Student: The starting design is a nanobody against the regulatory protein RecX from Polynucleobacter, possibly just one domain of it.

Target: MGGEQPEQTPQATALSIEAVLDDFEARGWLSDERFAEALVRRRSERYGMRKIADELERAGVDTKQSAKLLGALKETEFQRAYDLWARKYGEKAQDQKERTRQYRFLASKGFGADVVAKVIGGQCPD

Starting nanobody: QVQLQESGGGLVQAGGSLRLSCAASGNTSGIFFRGWYRQAPGKEREFVASILDGVGPEYADSVKGRFTISRDNAKNTVYLQMNSLKPEDTAVYYCAVDSVSDGDDGDGQTYWGQGTQVTVSS

Backbone model:
Amino acid sequence: MGGEQPEQTPQATALSIEAVLDDFEARGWLSDERFAEALVRRRSERYGMRKIADELERAGVDTKQSAKLLGALKETEFQRAYDLWARKYGEKAQDQKERTRQYRFLASKGFGADVVAKVIGGQCPD
Amino acid sequence: QVQLQESGGGLVQAGGSLRLSCAASGNTSGIFFRGWYRQAPGKEREFVASILDGVGPEYADSVKGRFTISRDNAKNTVYLQMNSLKPEDTAVYYCAVDSVSDGDDGDGQTYWGQGTQVTVSS
Repeated sequence: MGGEQPEQTPQATALSIEAVLDDFEARGWLSDERFAEALVRRRSERYGMRKIADELERAGVDTKQSAKLLGALKETEFQRAYDLWARKYGEKAQDQKERTRQYRFLASKGFGADVVAKVIGGQCPD
Repeated sequence: QVQLQESGGGLVQAGGSLRLSCAASGNTSGIFFRGWYRQAPGKEREFVASILDGVGPEYADSVKGRFTISRDNAKNTVYLQMNSLKPEDTAVYYCAVDSVSDGDDGDGQTYWGQGTQVTVSS
């Protein structure tokens, strides 16, 4: 039974120096670069570049920093879309209705049309 | 919301041609699918043709080679060129689009036009 809970102040609890630094990063006390990189890392498994770009903008990340991160993210977008599709569906759509359904799912996650079309068309990353 | 305005239907003799248009207005930025369906009296609505973004056109077997779907992105309009029309093509033709909205996990929104009558006489 897990009845234990932190009772100490944040400085005196089981919080590590790393946990305090993570909190400072989330509040923007560390550099914007590290915050933006962590955001992209946390989102890239389930979201495409469009959704991540929107989140970076809402978080106030500098335009040049966002463009740099999104440029690098674009290079992996096909692989990431394929991995998500494989987990969700795993099989090429057999008719127009299912193809539209698979397309809609990936598009709703923010993946680009050219990437989505390749994935649902059965292309494998290489 | 997306609004669809269809036009181009009418009466035509067998072997003739018609061109249907469907102009979309409103919040069109999320549209990824544009298509035509038809419904003859006493029958279920059936797929005719579609364009899926990045994939291109797809046609029902019954119209392949005679119908051509196309679009003009600047006008937010999708077209259906119908050639070599047959009496069996007589139906109400409906424009449909699918659009994504923020936060949807595969439950996009489908919008339908009110339909335009196509009648092919022998």

How does it sit?

Tutor: Against a helical surface. All structures and changes in binding here are predictions, not measurements, and numbering runs sequentially along each chain. In CDR1, Phe32 lies against target Tyr103 and Arg104, and Phe33 against Thr100. Framework Phe47 meets target Gln96. In CDR2, Leu52 rests on target Arg99 and Tyr103, the Asp53 backbone hydrogen-bonds to Tyr103, Val55 touches Ala117, and Glu58 forms a salt bridge with Arg99. In CDR3, Asp98 and Asp105 pair with target Arg104 and Lys109, while Val100 and the Asp104 backbone meet target Ser108.

Student: Each step is compared with the incumbent, the best design so far. What does the swap D53A do?

Tutor: It gives a far poorer predicted binder, with no reliable placement on the target. Asp53 bonds to target Tyr103 through its backbone, which alanine also has, so that contact doesn't explain the loss. Perhaps the side chain helps shape CDR2.

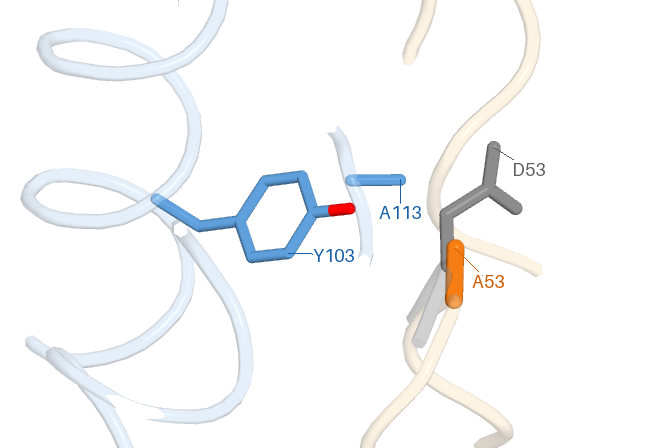
D53A beside target Tyr103 and Ala113, with the old side chain gray, the new one orange and target residues blue. Each close-up shows one of several predicted models, with close polar atoms joined by dashes; the description keeps to bonds found in a majority of the models.

Student: And G106W, in CDR3?

Tutor: Far inferior by the score. Gly106 only grazes target Arg104, Phe105 and Ser108, and with tryptophan the docking becomes uncertain. The loop may lack room for so large a ring.

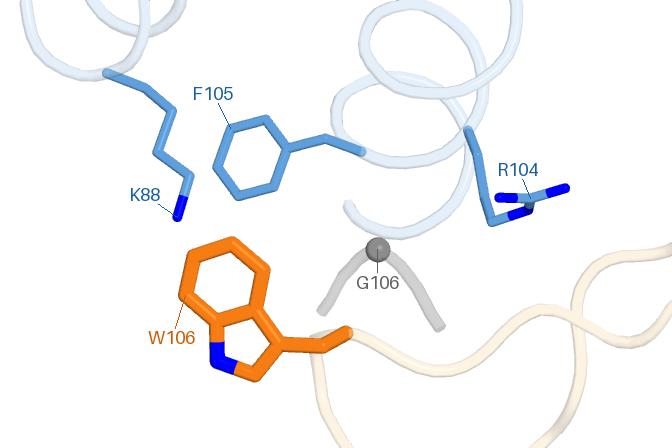
G106W overlaid on the incumbent's pose, with target Lys88, Arg104 and Phe105.

Student: What about V55L, in CDR2?

Tutor: That is a better predicted binder, and it becomes the incumbent. Valine touches only target Ala117, whereas leucine also reaches Tyr103 and Ile120. Binder Leu52 and Glu58 add packing on target Thr100 and Arg99. One extra carbon seems to let the side chain cover more of a hydrophobic patch.

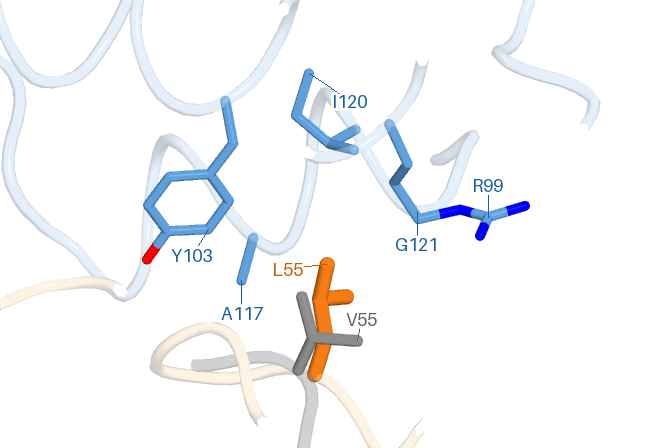
V55L with target Tyr103, Ala117 and Ile120.

Student: Suppose D53L and L55W in CDR2 come with S101D and D102E in CDR3.

Tutor: The result is a much poorer predicted binder. Leu53 keeps the backbone bond and adds target Ala113. Trp55 gains target Arg99 and Gly121 but gives up Tyr103, and Leu52 loses Thr100. Position 101 loses its faint contact with target Lys51, while Glu102 still puts negative charge near target Asp54. Tryptophan may fit poorly, but four swaps share the blame.

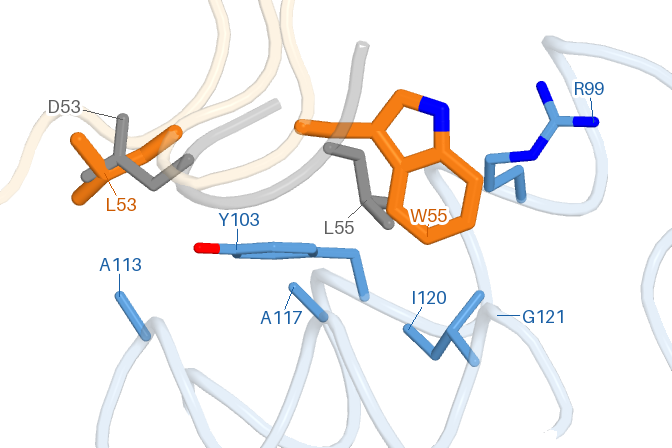
L55W and D53L with target Arg99, Tyr103, Ala113, Ala117 and Ile120.

Student: How does D53Y fare?

Tutor: It is about level by the score, so the incumbent stays. Tyrosine preserves the backbone bond to target Tyr103 and adds packing on Ala113, without clear benefit. The position evidently needs no negative charge, despite the alanine result.

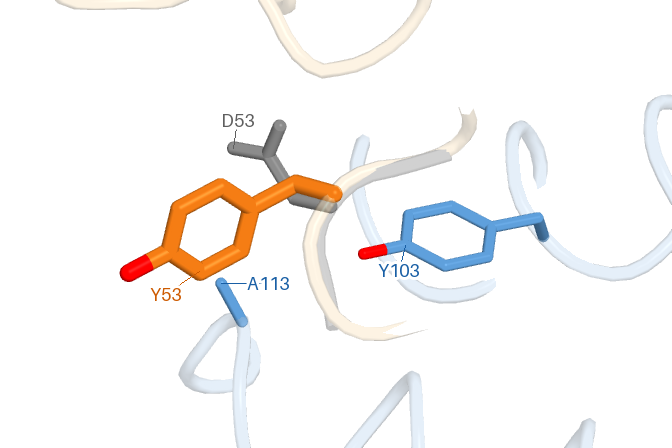
D53Y with target Tyr103 and Ala113.

Student: And D107E, in CDR3?

Tutor: Predicted binding is essentially unchanged, and the swap isn't kept. Asp107 has a backbone hydrogen bond to target Arg104, while glutamate merely brushes Arg104 and Ser108. That bond apparently contributes little.

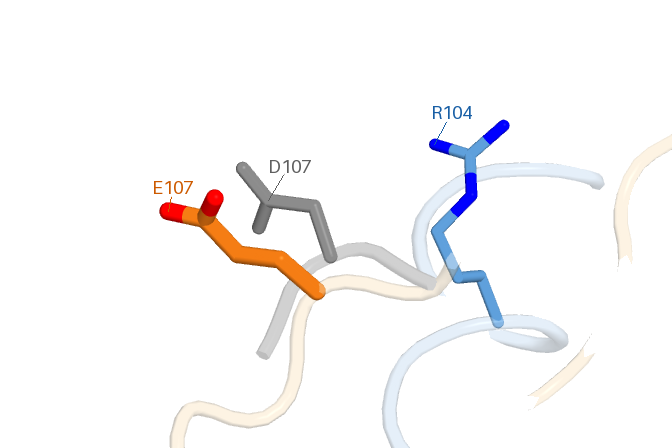
D107E beside target Arg104.

Student: What happens with F33P, in CDR1?

Tutor: The design is far inferior by the score. Phe33 rests its ring on target Thr100, and the proline version has no dependable pose. Proline removes the ring and constrains the backbone, and either could matter.

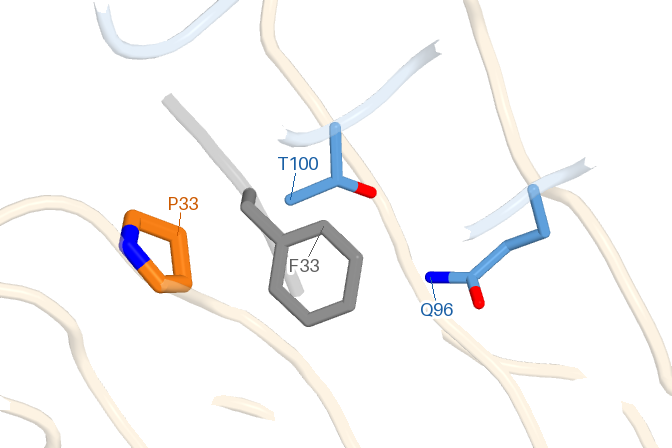
F33P with target Gln96 and Thr100.

Student: Take D102N with G106S, both in CDR3.

Tutor: Together they make a better predicted binder, the new incumbent. Asp102 sits near the like charge of target Asp54, whereas neutral asparagine hydrogen-bonds to target Arg50. Position 106, whose glycine backbone bonds to target Ser108 in the previous incumbent, now only skims it. Relief of repulsion is a plausible cause, though neither swap appears alone.

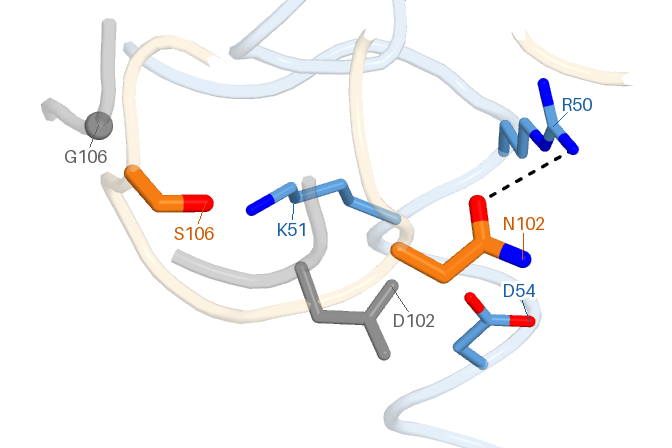
D102N and G106S with target Arg50, Lys51 and Asp54.

Student: What about D53E and E58D, in CDR2?

Tutor: This pair is superior by the score, and both carry forward. Glu53 retains the backbone bond to target Tyr103 and reaches Ala113. The shorter Asp58 stops packing against target Arg99 but keeps the salt bridge to it and the contact with Gln96. Tyrosine also reaches Ala113 without a gain, so that contact alone is a weak explanation.

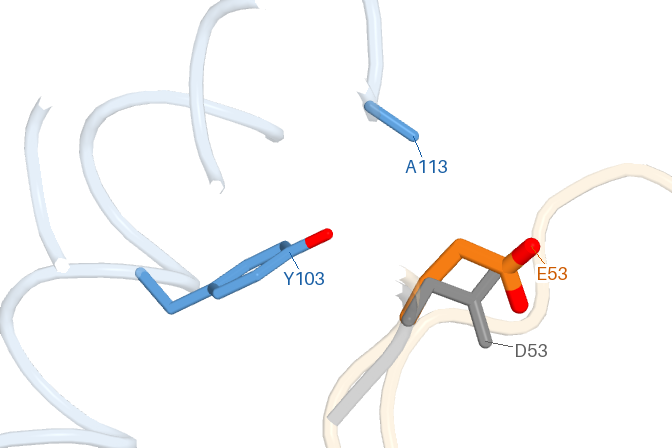
D53E with target Tyr103 and Ala113.

Student: And D104P, in CDR3?

Tutor: It is neither a better nor a poorer predicted binder, and the incumbent stands. The Asp104 backbone now bonds to target Lys51, while proline makes no lasting contact. Both the bond and the charge look dispensable.

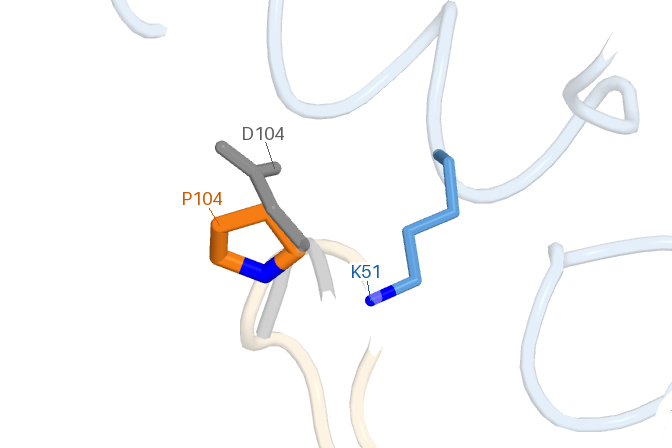
D104P beside target Lys51.

Student: How about F33I, L52A, D98G and N102Q, across all three loops?

Tutor: They yield a far poorer predicted binder, with no trustworthy pose. The swaps remove the ring on target Thr100, shrink the leucine covering Arg99, Thr100 and Tyr103, and delete the acid paired with Arg104. Asn102 by now only grazes target Lys51 and Asp54. The first three look costlier, but their effects can't be separated.

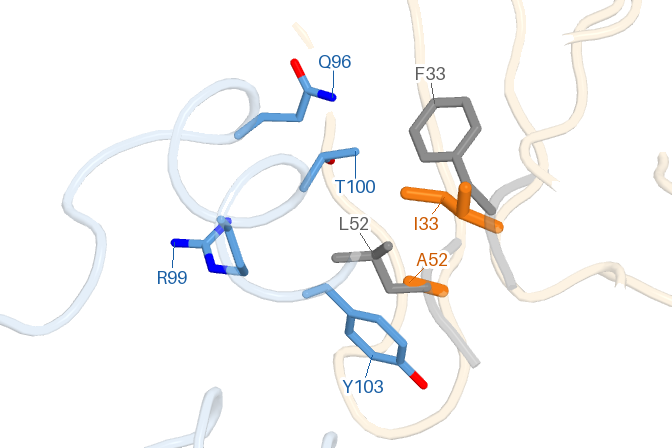
F33I and L52A overlaid on the incumbent's pose, with target Gln96, Arg99, Thr100 and Tyr103.

Student: Consider L52P, L55F and D58E in CDR2, plus D104I in CDR3.

Tutor: That set is much inferior by the score. The pose shifts: Pro52 keeps only target Tyr103, Phe55 leaves Ala117 and Ile120 for Arg99 and Tyr103, and Glu58 lacks the salt bridge. Binder Phe47 and Val100 lose target Gln96 and Ala107. Ile104 finds target Arg43 and Glu55, and binder Ser29 and Phe32 gain hydrogen bonds, but these apparently can't compensate for the disrupted CDR2 contacts.

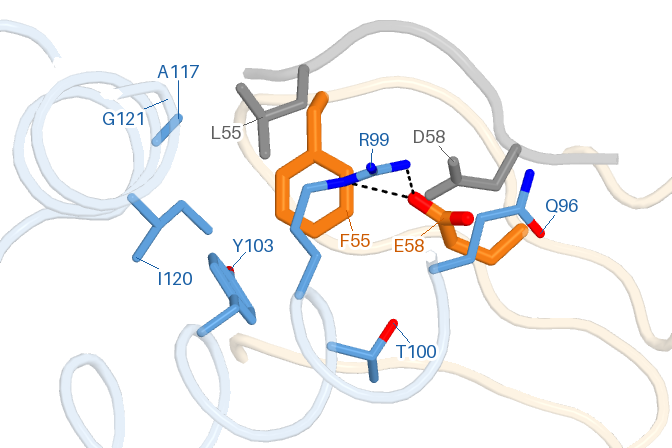
L55F and D58E with target Gln96, Arg99, Tyr103, Ala117 and Ile120.

Student: What of S50W in CDR2, with D98S, D104H and D107G in CDR3?

Tutor: A far poorer predicted binder results, and its placement is uncertain. Binder Ser50 and Asp107 have only glancing contacts, and Asp104's bond to target Lys51 already looks expendable. Likelier causes are tryptophan crowding the area near target Gln96, or the loss of Asp98's salt bridge to Arg104.

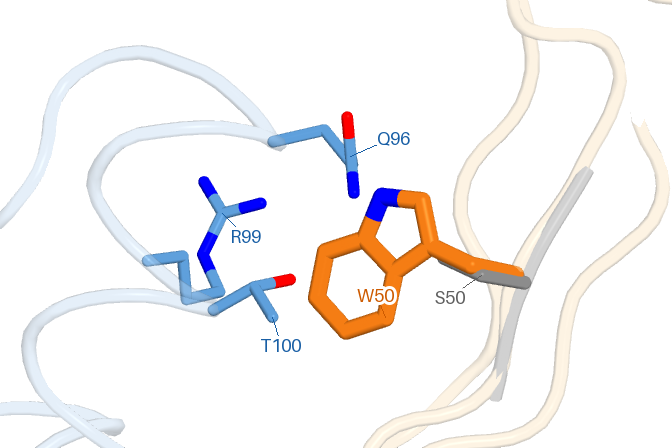
S50W overlaid on the incumbent's pose, with target Gln96, Arg99 and Thr100.

Student: And S101T, G103N, D104P and G108V, all in CDR3?

Tutor: These give a better predicted binder, and all four enter the incumbent. Where Gly108 has no steady contact, valine lies against target Arg104 and Ser108. Thr101 brushes target Arg50. Positions 103 and 104 lose their backbone bonds to target Lys51, but binder Asp107 now forms a salt bridge with it and touches Ser108, which Val100 leaves. Leu55 adds target Arg99. Since D104P alone is neutral, the gain probably involves the others, perhaps through valine's packing or a reshaped loop.

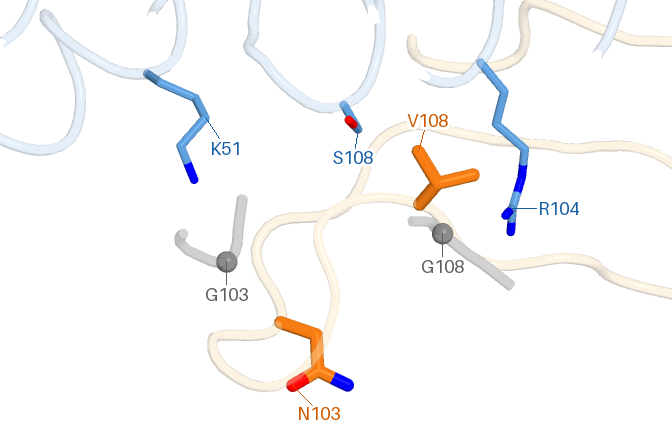
G108V and G103N with target Lys51, Arg104 and Ser108.

Student: What do F32W in CDR1 and E53I in CDR2 do?

Tutor: They leave the design far inferior by the score, and it docks differently. Phe32 lies on target Tyr103, Arg104 and Ala107, but Trp32 meets Phe24, Arg34, Phe35 and Ala38. Ile53 trades target Tyr103 and Ala113 for Val20, Leu21 and Phe24. The more hydrophobic pair may fit the original site badly or favor another patch.

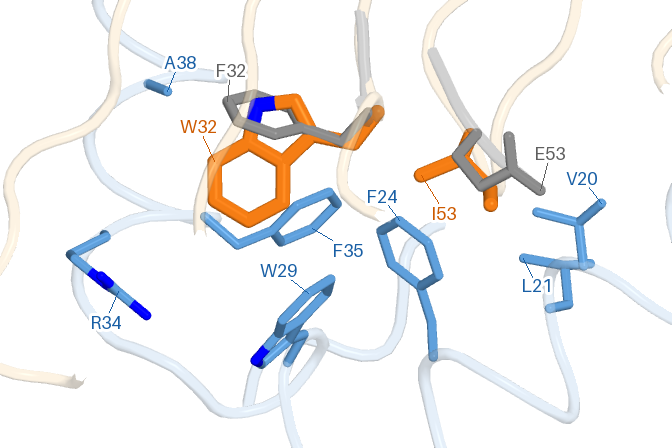
F32W and E53I in superimposed designs, with target Val20, Leu21, Phe24, Arg34 and Phe35.

Student: How do S50T and G54P, in CDR2, compare?

Tutor: They make a much poorer predicted binder. Position 50 goes from grazing target Gln96 to grazing Thr100. Pro54 presses on target Ala113 and Ala117, where glycine hardly touches Ala117. The nanobody shifts, and Phe32, Phe33 and Phe47 lose target Tyr103, Thr100 and Gln96, respectively. Phe32 and Phe33 find target Ser108 and Arg104 instead, and binder Ser29 bonds to Arg50. Proline may distort the loop, though threonine could contribute.

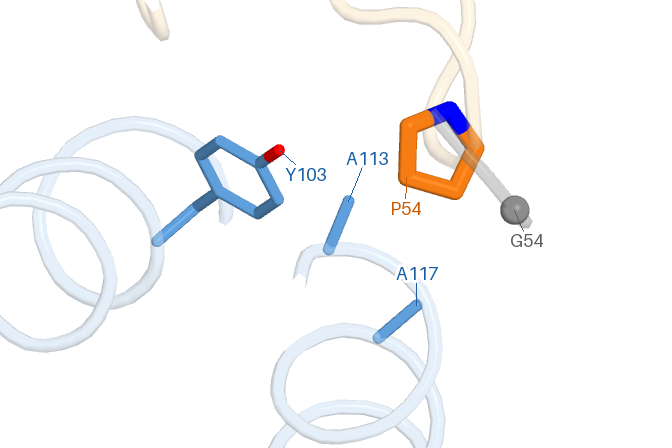
G54P with target Tyr103, Ala113 and Ala117.

Student: And L52F, G54Y and L55F in CDR2, with D98N in CDR3?

Tutor: Far inferior by the score, with no convincing pose. Three rings replace a glycine and the two leucines covering target Arg99, Tyr103, Ala117 and Ile120, which may overcrowd that surface. Asparagine also lacks the charge that pairs with target Arg104.

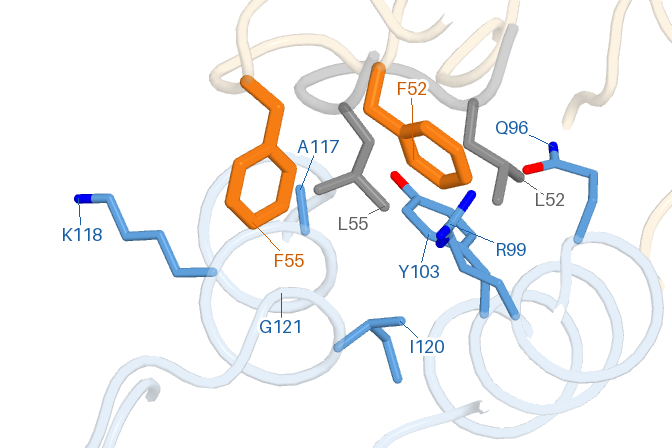
L55F and L52F with target Arg99, Tyr103, Ala117 and Ile120.

Student: Which design comes out best overall?

Tutor: The one carrying D53E, V55L, E58D, S101T, D102N, G103N, D104P, G106S and G108V. It is a far better predicted binder than the start, with a confidently modelled interface.

Final nanobody: QVQLQESGGGLVQAGGSLRLSCAASGNTSGIFFRGWYRQAPGKEREFVASILEGLGPDYADSVKGRFTISRDNAKNTVYLQMNSLKPEDTAVYYCAVDSVTNNPDSDVQTYWGQGTQVTVSS

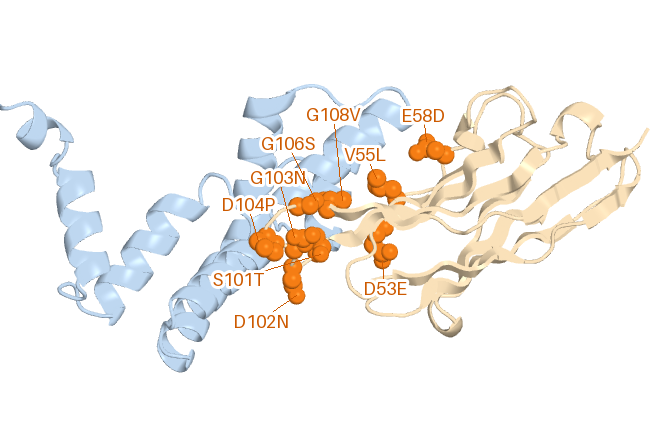
The final complex, with the target pale blue, the binder pale orange and side chains that differ from the start as orange spheres.

Student: So what does this target want from a binder?

Tutor: The predictions favor a snug hydrophobic cover around target Tyr103. Binder Phe32, Phe33 and Leu52 supply much of it, with Phe47 on target Gln96. Leucine at 55 extends it to target Ala117 and Ile120, the only gain traced to a single swap. Position 53 bonds through its backbone and accepts aspartate, glutamate or tyrosine, but not alanine.

They also favor acids facing the target's basic residues: Asp58 at Arg99, Asp98 at Arg104 and Asp107 at Lys51. Every design lacking Asp98 fares badly, though always with other swaps present. More tentatively, CDR3 does well with a neutral residue at 102, near target Asp54, and valine at 108, against target Arg104 and Ser108.

The predictions disfavor proline at binder position 33 and tryptophan at 106. On evidence from combined swaps only, they also discourage proline at 52 or 54, tryptophan at 32 or 50, and aromatic rings at 52, 54 or 55. New contacts seem to help only when the central packing and salt bridges stay in place.